A lone cysteine lies among the small, polar and acidic residues of the binding site on this target, a tetratricopeptide repeat protein from Streptomyces. The site is almost entirely helical, and the binder is a nanobody (VHH) of 113 residues. Nothing here is measured in a laboratory: all structures are computed, and each effect is judged from the predicted interface.

Target sequence: TLVSRNNLAGAYQATGDLNRAIPLYEATLARCEQTLGPTHANTLVTRDNLAGAYEAAGDLDRAVALYEATLARCEQTLGPTHPDTLVTRDNLAGAYEAAGDLDRAVALYEATLARCEQTLGPTHPDTLTSRTILAHVQAAAQISTAIADALTEANRQPPS

Starting design: DVQLVESGGGLVQPGGSLRLSCAASESIYRVRFLAWYRQGPGEQRELVAVINSDGSAIYADSVKGRFTISRDNAKNMVYLLMSNLRPEDTAVYYCNRHGLGPWGQGTQVTVSS

Predicted complex (target, then binder):
């Protein structure tokens, strides 16, 4: 039934009903932590789901904090190369990106790419995907810097 | 194990269209990146397109403007709409989650010359 509650909350989220999704995830997470413990795989997945719902609602501070705590637990419990750890790392990097913290997003995607190259090799499909994502975010960060520089230059024009 | 099952491949003429589907056995909304890959005869598997959970997409240069990746999180589906198909698009197409290992059997797309 915990899996069923997660699936129902996910369905609410997919239709945009965050008012129902978030409380259901919060209740489910509390129950997972009490009955399964804080490091159980279903507990970690539920934390990841809730963080994603916070992000969708625009509550980026809570999303980032929950992803950061979840990633730390995943790395300690499952290891840095476990598939669930990699999913949470991608989600945290995406949340940083949504929050406009492109430097942290880039750093995290770089770490993911480096690990994929080391463990899977440079031609593995996950490595190719990681490289493509990183290149895209790096390009966005460069564009964002160029826009900021242009705006700063425009604001330095003397008033008449 | 999470299973991703590809379908919708077939034989088409150049310039034709196909829509590939990928059905997941569990919710995909927490999976930030989903992707389509392809492997042509004697070729290495290559990335075709990546879709973010927010709906934004990244495409390989070879398919930009011709292919559209989409996801329906409510139905746990990922799609690849392929238009203006060329013989070089002939391949087995695979759907997978970023960071998850097992490949499905894929779906064959053959564009006749």
């Amino acid at each position: 039934t915990l899996v069923s509650r997660n699936n129902l909350a996910g369905a609410y989220q997919a239709t945009g009903d965050l008012n129902r999704a978030i409380p259901l995830y919060e209740a489910t997470l509390a129950r997972c932590e009490q009955t399964l413990g804080p490091t159980h795989a279903n507990t970690l997945v539920t934390r990841d789901n809730l963080a994603g719902a916070y992000e969708a609602a625009g509550d980026l501070d809570r999303a980032v904090a929950l992803y950061e705590a979840t990633l730390a637990r995943c790395e300690q419990t499952l290891g840095p190369t476990h598939p669930d750890t990699l999913v949470t790392r991608d989600n945290l990097a995406g949340a940083y990106e949504a929050a406009g913290d492109l430097d942290r997003a880039v750093a995290l995607y770089e770490a993911t790419l480096a690990r994929c190259e080391q463990t899977l090799g440079p031609t593995h499909p996950d490595t190719l995907t990681s490289r493509t994502i990183l290149a895209h975010v790096q390009a966005a960060a460069q564009i964002s810097t160029a826009i900021a520089d242009a705006l700063t230059e425009a604001n330095r024009q003397p008033p008449s | 194990d999470v299973q991703l099952v590809e379908s919708g491949g077939g034989l088409v003429q150049p310039g034709g269209s196909l829509r590939l589907s990928c059905a997941a056995s569990e919710s995909i909304y927490r999976v930030r990146f989903l992707a389509w890959y392809r492997q042509g005869p004697g070729e290495q598997r290559e990335l075709v397109a990546v879709i973010n959970s927010d709906g934004s997409a990244i495409y390989a240069d070879s398919v930009k403007g011709r292919f559209t990746i989409s996801r329906d999180n409510a139905k746990n589906m990922v799609y690849l709409l392929m238009s203006n198909l060329r013989p070089e698009d002939t391949a087995v197409y695979y759907c997978n989650r970023h960071g998850l290992g097992p490949w499905g059997q894929g779906t064959q797309v053959t564009v006749s010359s």

Residues are numbered sequentially along each chain, not by an antibody scheme. Each step alters the binder and is compared with the best design so far, beginning with the starting design.

## Step 1: position 30

In this binder, p.Arg30Phe is predicted to reduce binding sharply. Arg30, in CDR1, forms salt bridges with target Asp48 and Asp84, rests against Val45 and Val87, and hydrogen-bonds through its backbone to Asn91. Phenylalanine could suit the valines but offers the aspartates no polar partner. The variant cannot be placed reliably on the target, so this explanation is tentative.

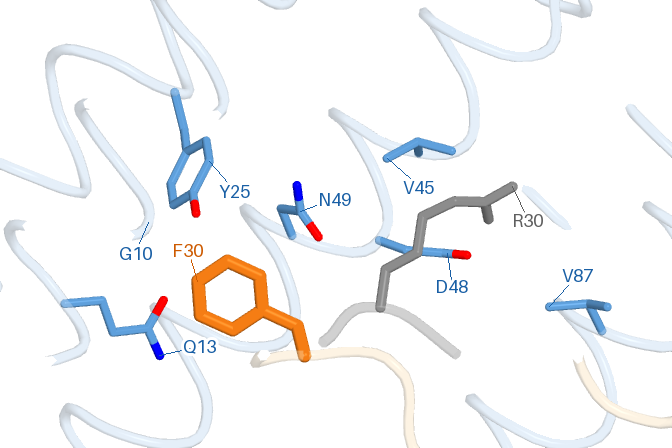
Binder p.Arg30Phe near target Val45, Asp48, Asn49 and Val87, with the old side chain gray, the new one orange and target residues blue. In every panel, a dashed line is a polar contact in that particular model; only those that persist from model to model count as bonds in the text.

## Step 2: position 29

The change p.Tyr29Arg appears inconsequential for predicted binding. In CDR1, Tyr29 lies against target Gly10, Gln13, Tyr25 and Asn49 and hydrogen-bonds to Tyr25. Arginine keeps that bond and the Gly10 contact while giving up the rest, which suggests that the aromatic ring is dispensable. The starting design is retained.

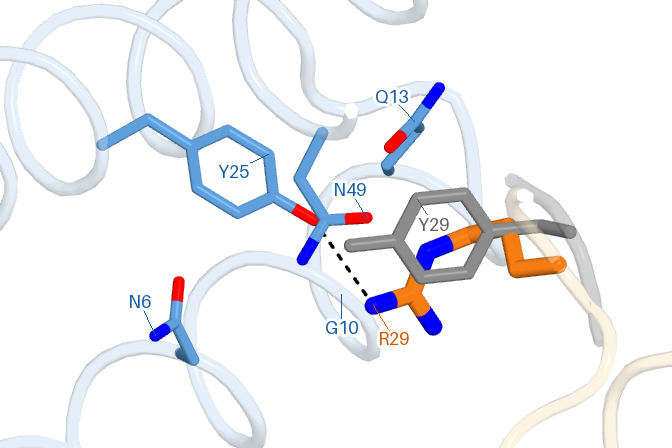
Binder p.Tyr29Arg with target Gly10, Gln13, Tyr25 and Asn49.

## Step 3: position 100

What p.Leu100Tyr produces in the model is tighter binding. Leu100, in CDR3, makes a nonpolar contact with target Pro83, whereas the tyrosine only grazes Asp126. These contacts do not explain the gain. The variant becomes the best design so far, and Tyr100 is carried forward.

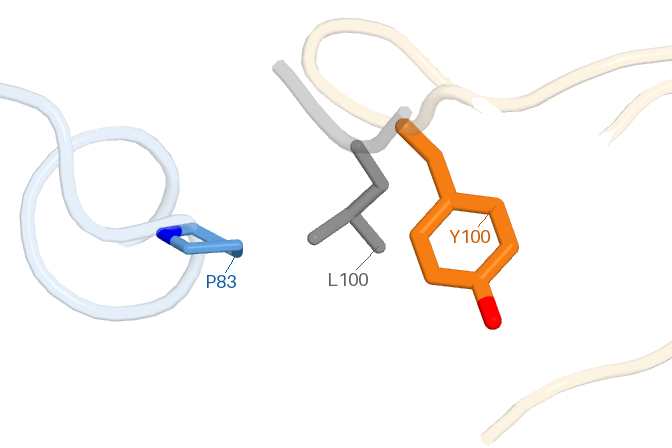
Binder p.Leu100Tyr beside target Pro83.

## Step 4: position 30

For p.Arg30Asn, the prediction is essentially no effect on binding. The arginine's salt bridges to target Asp48 and Asp84 give way to hydrogen bonds with Asp48 and Tyr67 and a contact with Asn49, while the backbone bond to Asn91 survives.

Elsewhere, binder Arg97 pairs with target Asp84, binder Asp1 comes close to that same negative charge, and the Tyr100 backbone bonds to target Asp126. A positive charge at position 30 thus seems replaceable. The change is not kept.

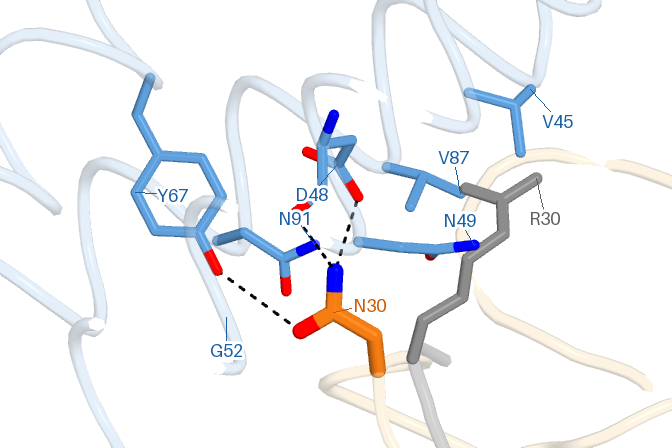
Binder p.Arg30Asn with target Asp48, Asn49, Tyr67 and Asn91.

## Step 5: positions 30 and 32

In this binder, p.Arg30Lys together with p.Arg32Tyr is expected to weaken binding greatly, and no dependable complex emerges. Arg32, also in CDR1, forms a salt bridge with target Glu55, hydrogen-bonds to the side chain and backbone of Asn91, and lies along Asp90 and Gly94. Lysine preserves the charge at position 30, while tyrosine removes it at 32. The latter is the likelier cause, but the pair does not separate them.

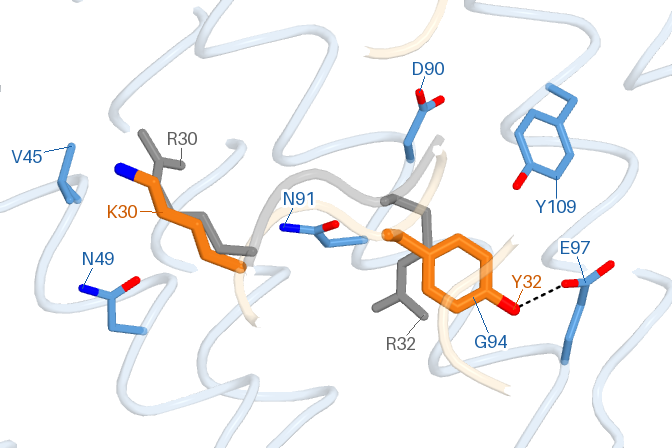
Binder p.Arg30Lys and p.Arg32Tyr with target Asn49, Asp90, Asn91 and Gly94.

## Step 6: position 101

The change p.Gly101Asp appears to leave predicted binding as it is. Gly101, in CDR3, has no consistent contact with the target. Aspartate brings a negative charge near target Asp126, and any repulsion seems small, perhaps because the position is peripheral. Glycine stays.

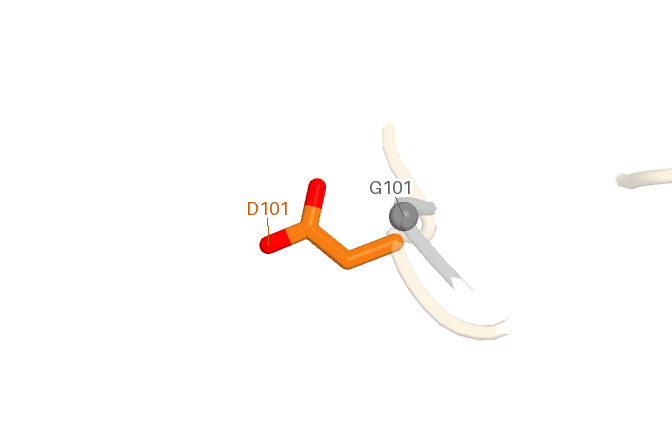
Binder p.Gly101Asp, with no target residue near enough to be drawn.

## Step 7: positions 29 and 98

What p.Tyr29Gln and p.His98Glu produce together is about the same computed binding. Tyr29 here touches target Gln13 and Ala14, and glutamine keeps only Gln13. His98, in CDR3, hydrogen-bonds to target Asp90 and Ser130; glutamate loses those bonds and sets like charge beside Asp90, while still touching Asp126.

New contacts, from binder Arg30 to target Asp48 and binder Val50 to target Ile133, may compensate for this unfavorable chemistry. Neither change is kept.

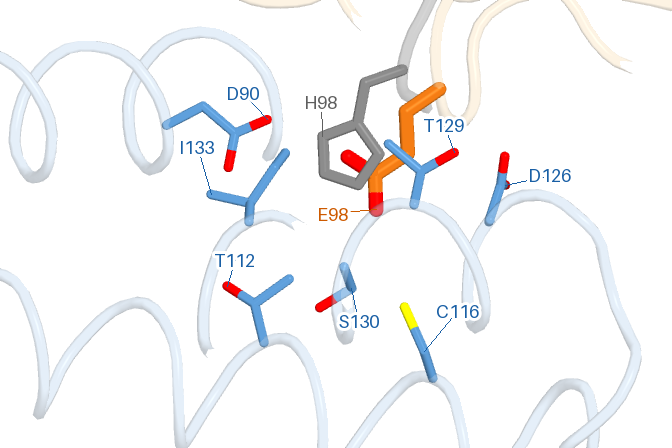
Binder p.His98Glu with target Asp90, Asp126, Thr129 and Ser130.

## Step 8: position 30

With p.Arg30Phe, now in the Tyr100 background, the prediction is much weaker binding. The ring sits against target Gln13 and Gly52, and the arginine's links to Asp48, Asp84 and Asn91 are gone. Binder Arg32 also loses contact with target Asp90, as does binder Val50 with target Thr129. The disturbance therefore seems to spread beyond the altered residue.

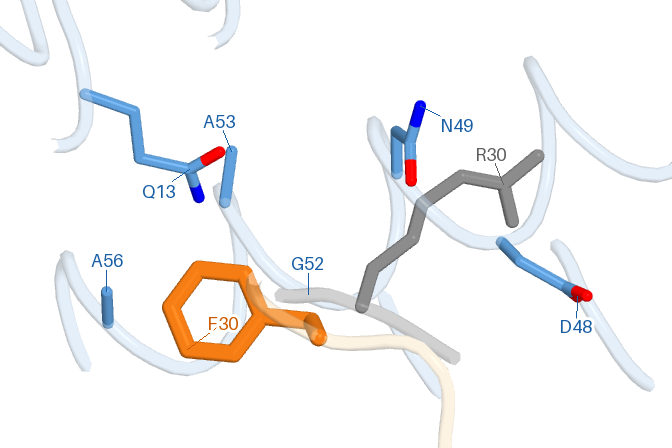
Binder p.Arg30Phe with target Gln13, Asp48, Asn49 and Gly52, the old binder laid onto the new pose.

## Step 9: position 32

In this binder, p.Arg32Leu alone is predicted to cut binding severely, leaving the placement on the target uncertain. Leucine is shorter and nonpolar, and can supply neither the salt bridge to target Glu55 nor the side-chain hydrogen bonding to Asn91. This isolated change suggests that Arg32 anchors CDR1.

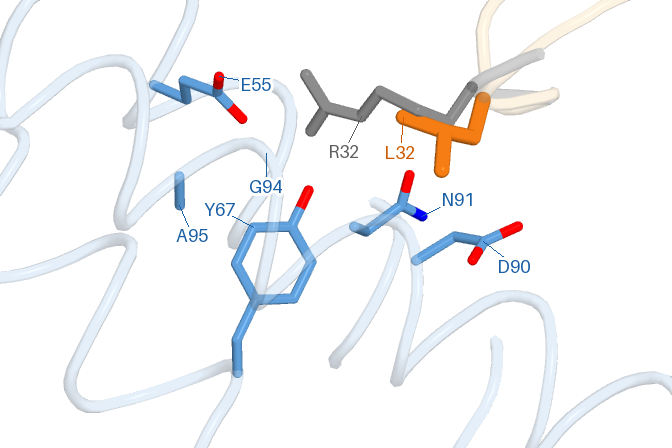
Binder p.Arg32Leu with target Glu55, Asp90, Asn91 and Gly94, the variant laid onto the earlier design's pose.

## Step 10: position 30

The change p.Arg30Tyr appears neutral for modelled binding. The salt bridges disappear, but the ring lies against target Val45, Asp48, Asn49 and Val87, and the backbone bond to Asn91 remains. Tyrosine differs from phenylalanine only by a hydroxyl, so some polarity may be needed here, although no hydrogen bond from that group is seen. Arg30 stays.

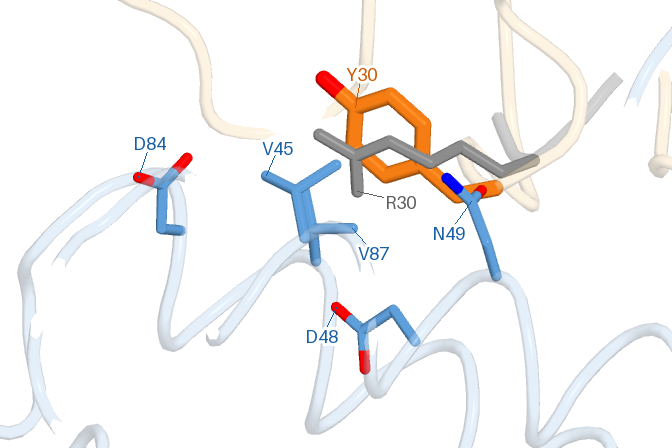
Binder p.Arg30Tyr with target Val45, Asp48, Asn49 and Val87.

## Step 11: position 33

What p.Phe33Leu produces is far weaker predicted binding, with no trustworthy arrangement of the two chains. Phe33, in CDR1, spans target Asp90, Tyr109 and Ile133. Leucine is also hydrophobic but is smaller and lacks a flat face, so the size and shape of the ring probably matter.

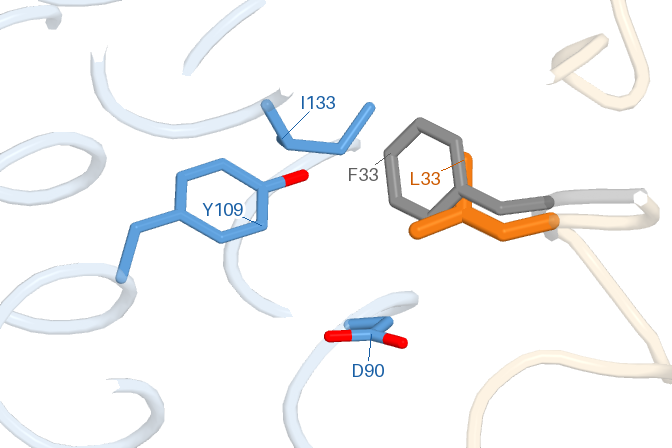
Binder p.Phe33Leu with target Asp90, Tyr109 and Ile133.

## Step 12: position 32

For p.Arg32His, the computed effect is a large loss of binding, and the complex is again poorly defined. Histidine can form hydrogen bonds, but it is shorter than arginine and mostly uncharged at neutral pH. Polarity alone seems insufficient to engage target Glu55 and Asn91 together.

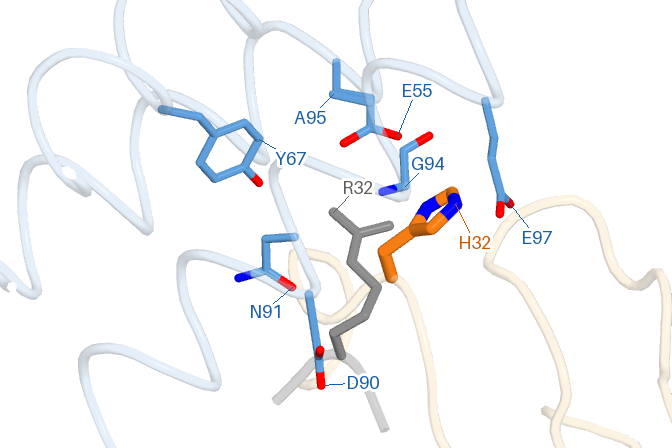
Binder p.Arg32His with target Glu55, Asp90, Asn91 and Gly94.

## Step 13: position 58

In this binder, p.Ile58Tyr is not expected to alter binding appreciably. Ile58, in CDR2, touches target Thr132 and His136, and tyrosine keeps both while reaching Ile133. This edge of the site seems to accept a larger side chain without rewarding it. Isoleucine is retained.

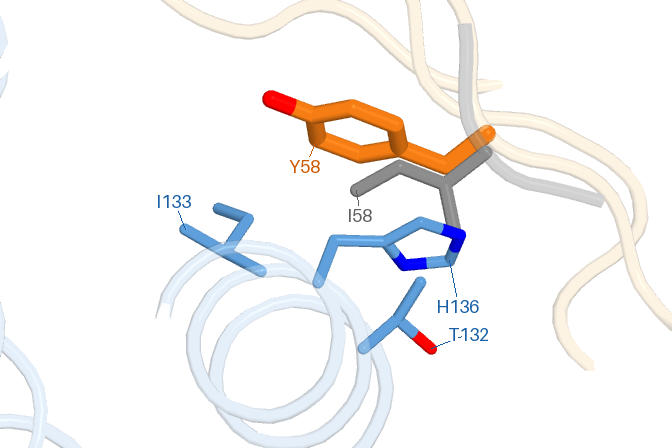
Binder p.Ile58Tyr with target Thr132, Ile133 and His136.

## Step 14: positions 30 and 32

The pair p.Arg30Glu and p.Arg32Gly appears highly detrimental to predicted binding, and the model finds no convincing fit. Glutamate puts a negative charge where arginine pairs with target Asp48 and Asp84, and glycine removes the side chain that reaches Glu55. Either could be responsible.

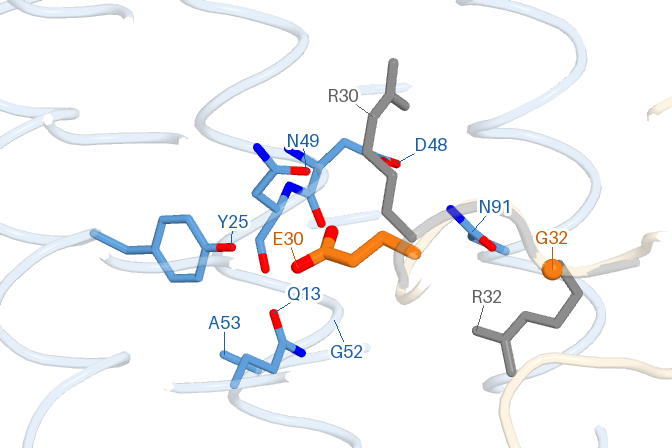
Binder p.Arg30Glu and p.Arg32Gly with target Asp48, Asn49, Gly52 and Asn91, the variant laid onto the earlier design's pose.

## Step 15: positions 30 and 32

What p.Arg30Ile with p.Arg32Asp produces is a steep fall in computed binding, again without a reliable structure. Isoleucine offers the target's aspartates no polar group, and aspartate at 32 would face the like charges of target Glu55 and Asp90. The result fits a need for Arg32, though it cannot apportion the loss.

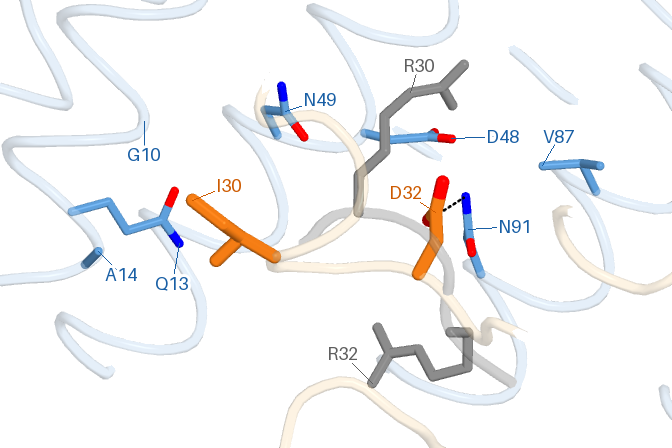
Binder p.Arg30Ile and p.Arg32Asp with target Asp48, Asn49, Val87 and Asn91.

## Step 16: position 99

For p.Gly99Phe, the prediction is enhanced binding. Gly99, in CDR3, offers only a backbone hydrogen bond to target Asp126. Phenylalanine keeps it and sets a ring against Leu86, Asp90, Thr112, Cys116 and Asp126, apparently filling a partly nonpolar hollow that glycine leaves empty.

The gain comes even though binder Arg30 loses its links to target Asp48 and Asn91, and binder Arg32 its contact with target Asp90. Phe99 joins Tyr100 in the best design so far.

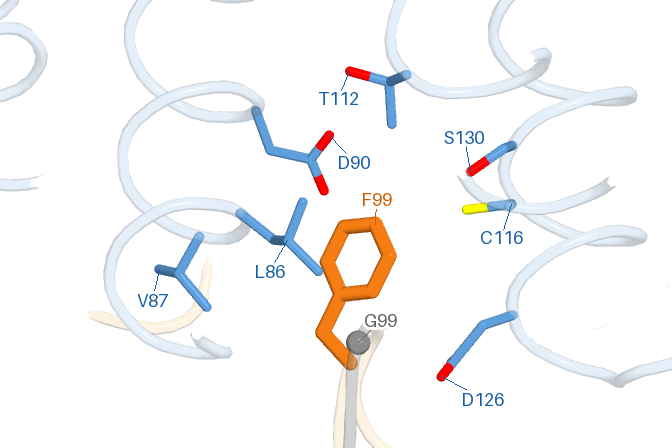
Binder p.Gly99Phe with target Leu86, Asp90, Thr112, Cys116 and Asp126.

## Step 17: positions 29 and 33

In this binder, p.Tyr29Phe combined with p.Phe33Val is predicted to reduce binding markedly. Phe29 touches target Gln13 and Asn49 but loses the Gly10 contact and the hydrogen bond to Tyr25. Val33 reaches only target Ile133, giving up Asp90 and Tyr109, and binder Arg32 loses its bond to the target's Asn91 backbone. Step 11 makes the smaller residue at 33 the stronger suspect, although neither change is tested alone.

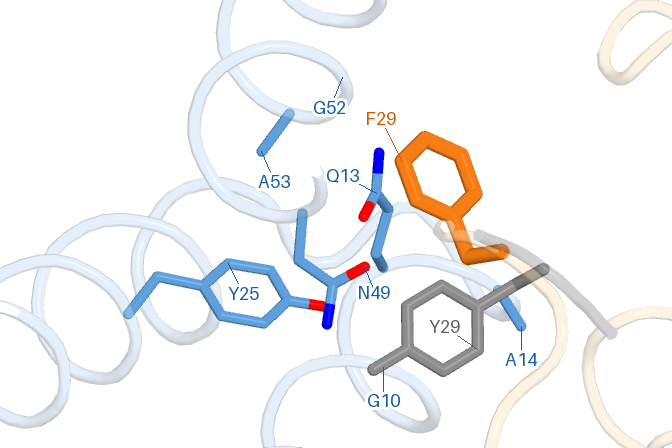
Binder p.Tyr29Phe with target Gly10, Gln13, Tyr25 and Asn49.

## Step 18: positions 29 and 30

The pair p.Tyr29Ser and p.Arg30Asn appears beneficial to predicted binding. In the Phe99 background, Arg30 only brushes target Asn49, Val87 and Asn91. Asn30 instead hydrogen-bonds to target Gln13 and Tyr25 and touches Asn49, taking over the Tyr25 bond from Tyr29. Ser29 stays against target Gly10 and Gln13 and bonds to the Gly10 backbone.

Binder His98 exchanges its bonds to target Asp90 and the Asp126 backbone for one to the Asp126 side chain, and binder Phe33 leaves Asp90. Short polar residues may let CDR1 settle closer to the helices. Asn30 alone is neutral in step 4, on a different background, so the credit belongs to the pair. Both changes are kept.

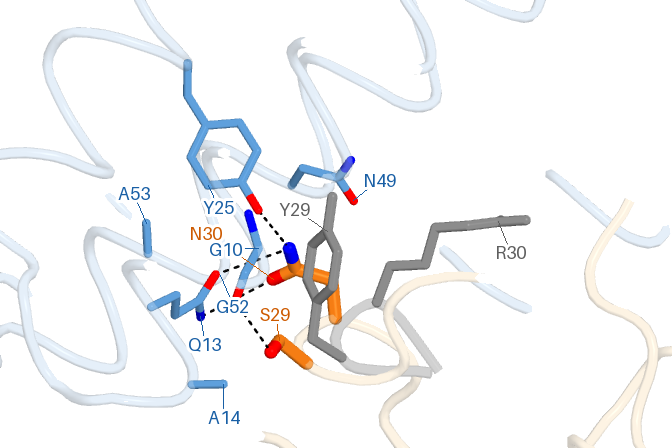
Binder p.Tyr29Ser and p.Arg30Asn with target Gly10, Gln13, Tyr25 and Asn49.

## The resulting design

The best design overall carries p.Tyr29Ser, p.Arg30Asn, p.Gly99Phe and p.Leu100Tyr. It is predicted to bind far better than the starting design, and its interface is modelled with confidence.

Final design: DVQLVESGGGLVQPGGSLRLSCAASESISNVRFLAWYRQGPGEQRELVAVINSDGSAIYADSVKGRFTISRDNAKNMVYLLMSNLRPEDTAVYYCNRHFYGPWGQGTQVTVSS

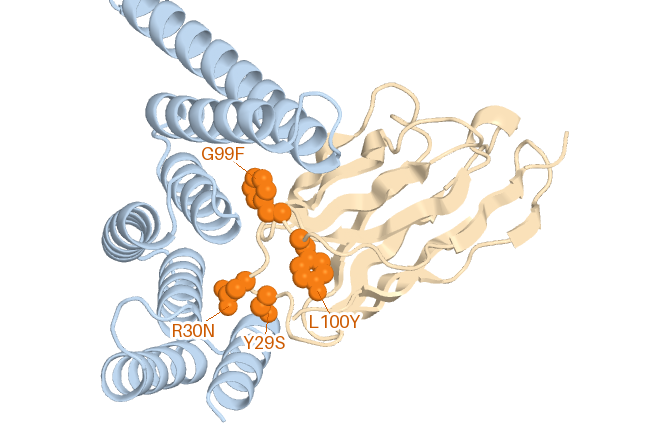
The whole final complex, with the target pale blue, the binder pale orange and side chains that differ from the start as orange spheres.

## What the target wants

The predictions favor a long, positive side chain at binder position 32, where arginine engages target Glu55, Tyr67 and Asn91, and an aromatic ring at 33 against target Tyr109 and Ile133. They also favor phenylalanine at 99, against target Leu86, Val87, Thr112 and Cys116, and the small polar pair Ser29 and Asn30 facing target Gly10, Gln13 and Tyr25. Tyrosine is preferred to leucine at 100, for reasons the contacts leave unclear.

Binder His98 bonds to target Asp126 and Ser130, though it seems replaceable in an earlier background. Binder Tyr37, Arg45, Leu47, Val50 and Trp103 cover target Pro125, Thr129 and Thr132, but are never varied. Extra bulk at 58 and a negative charge at 101 bring no computed benefit. The predictions argue most strongly against replacing Arg32, shrinking Phe33, or placing phenylalanine at position 30.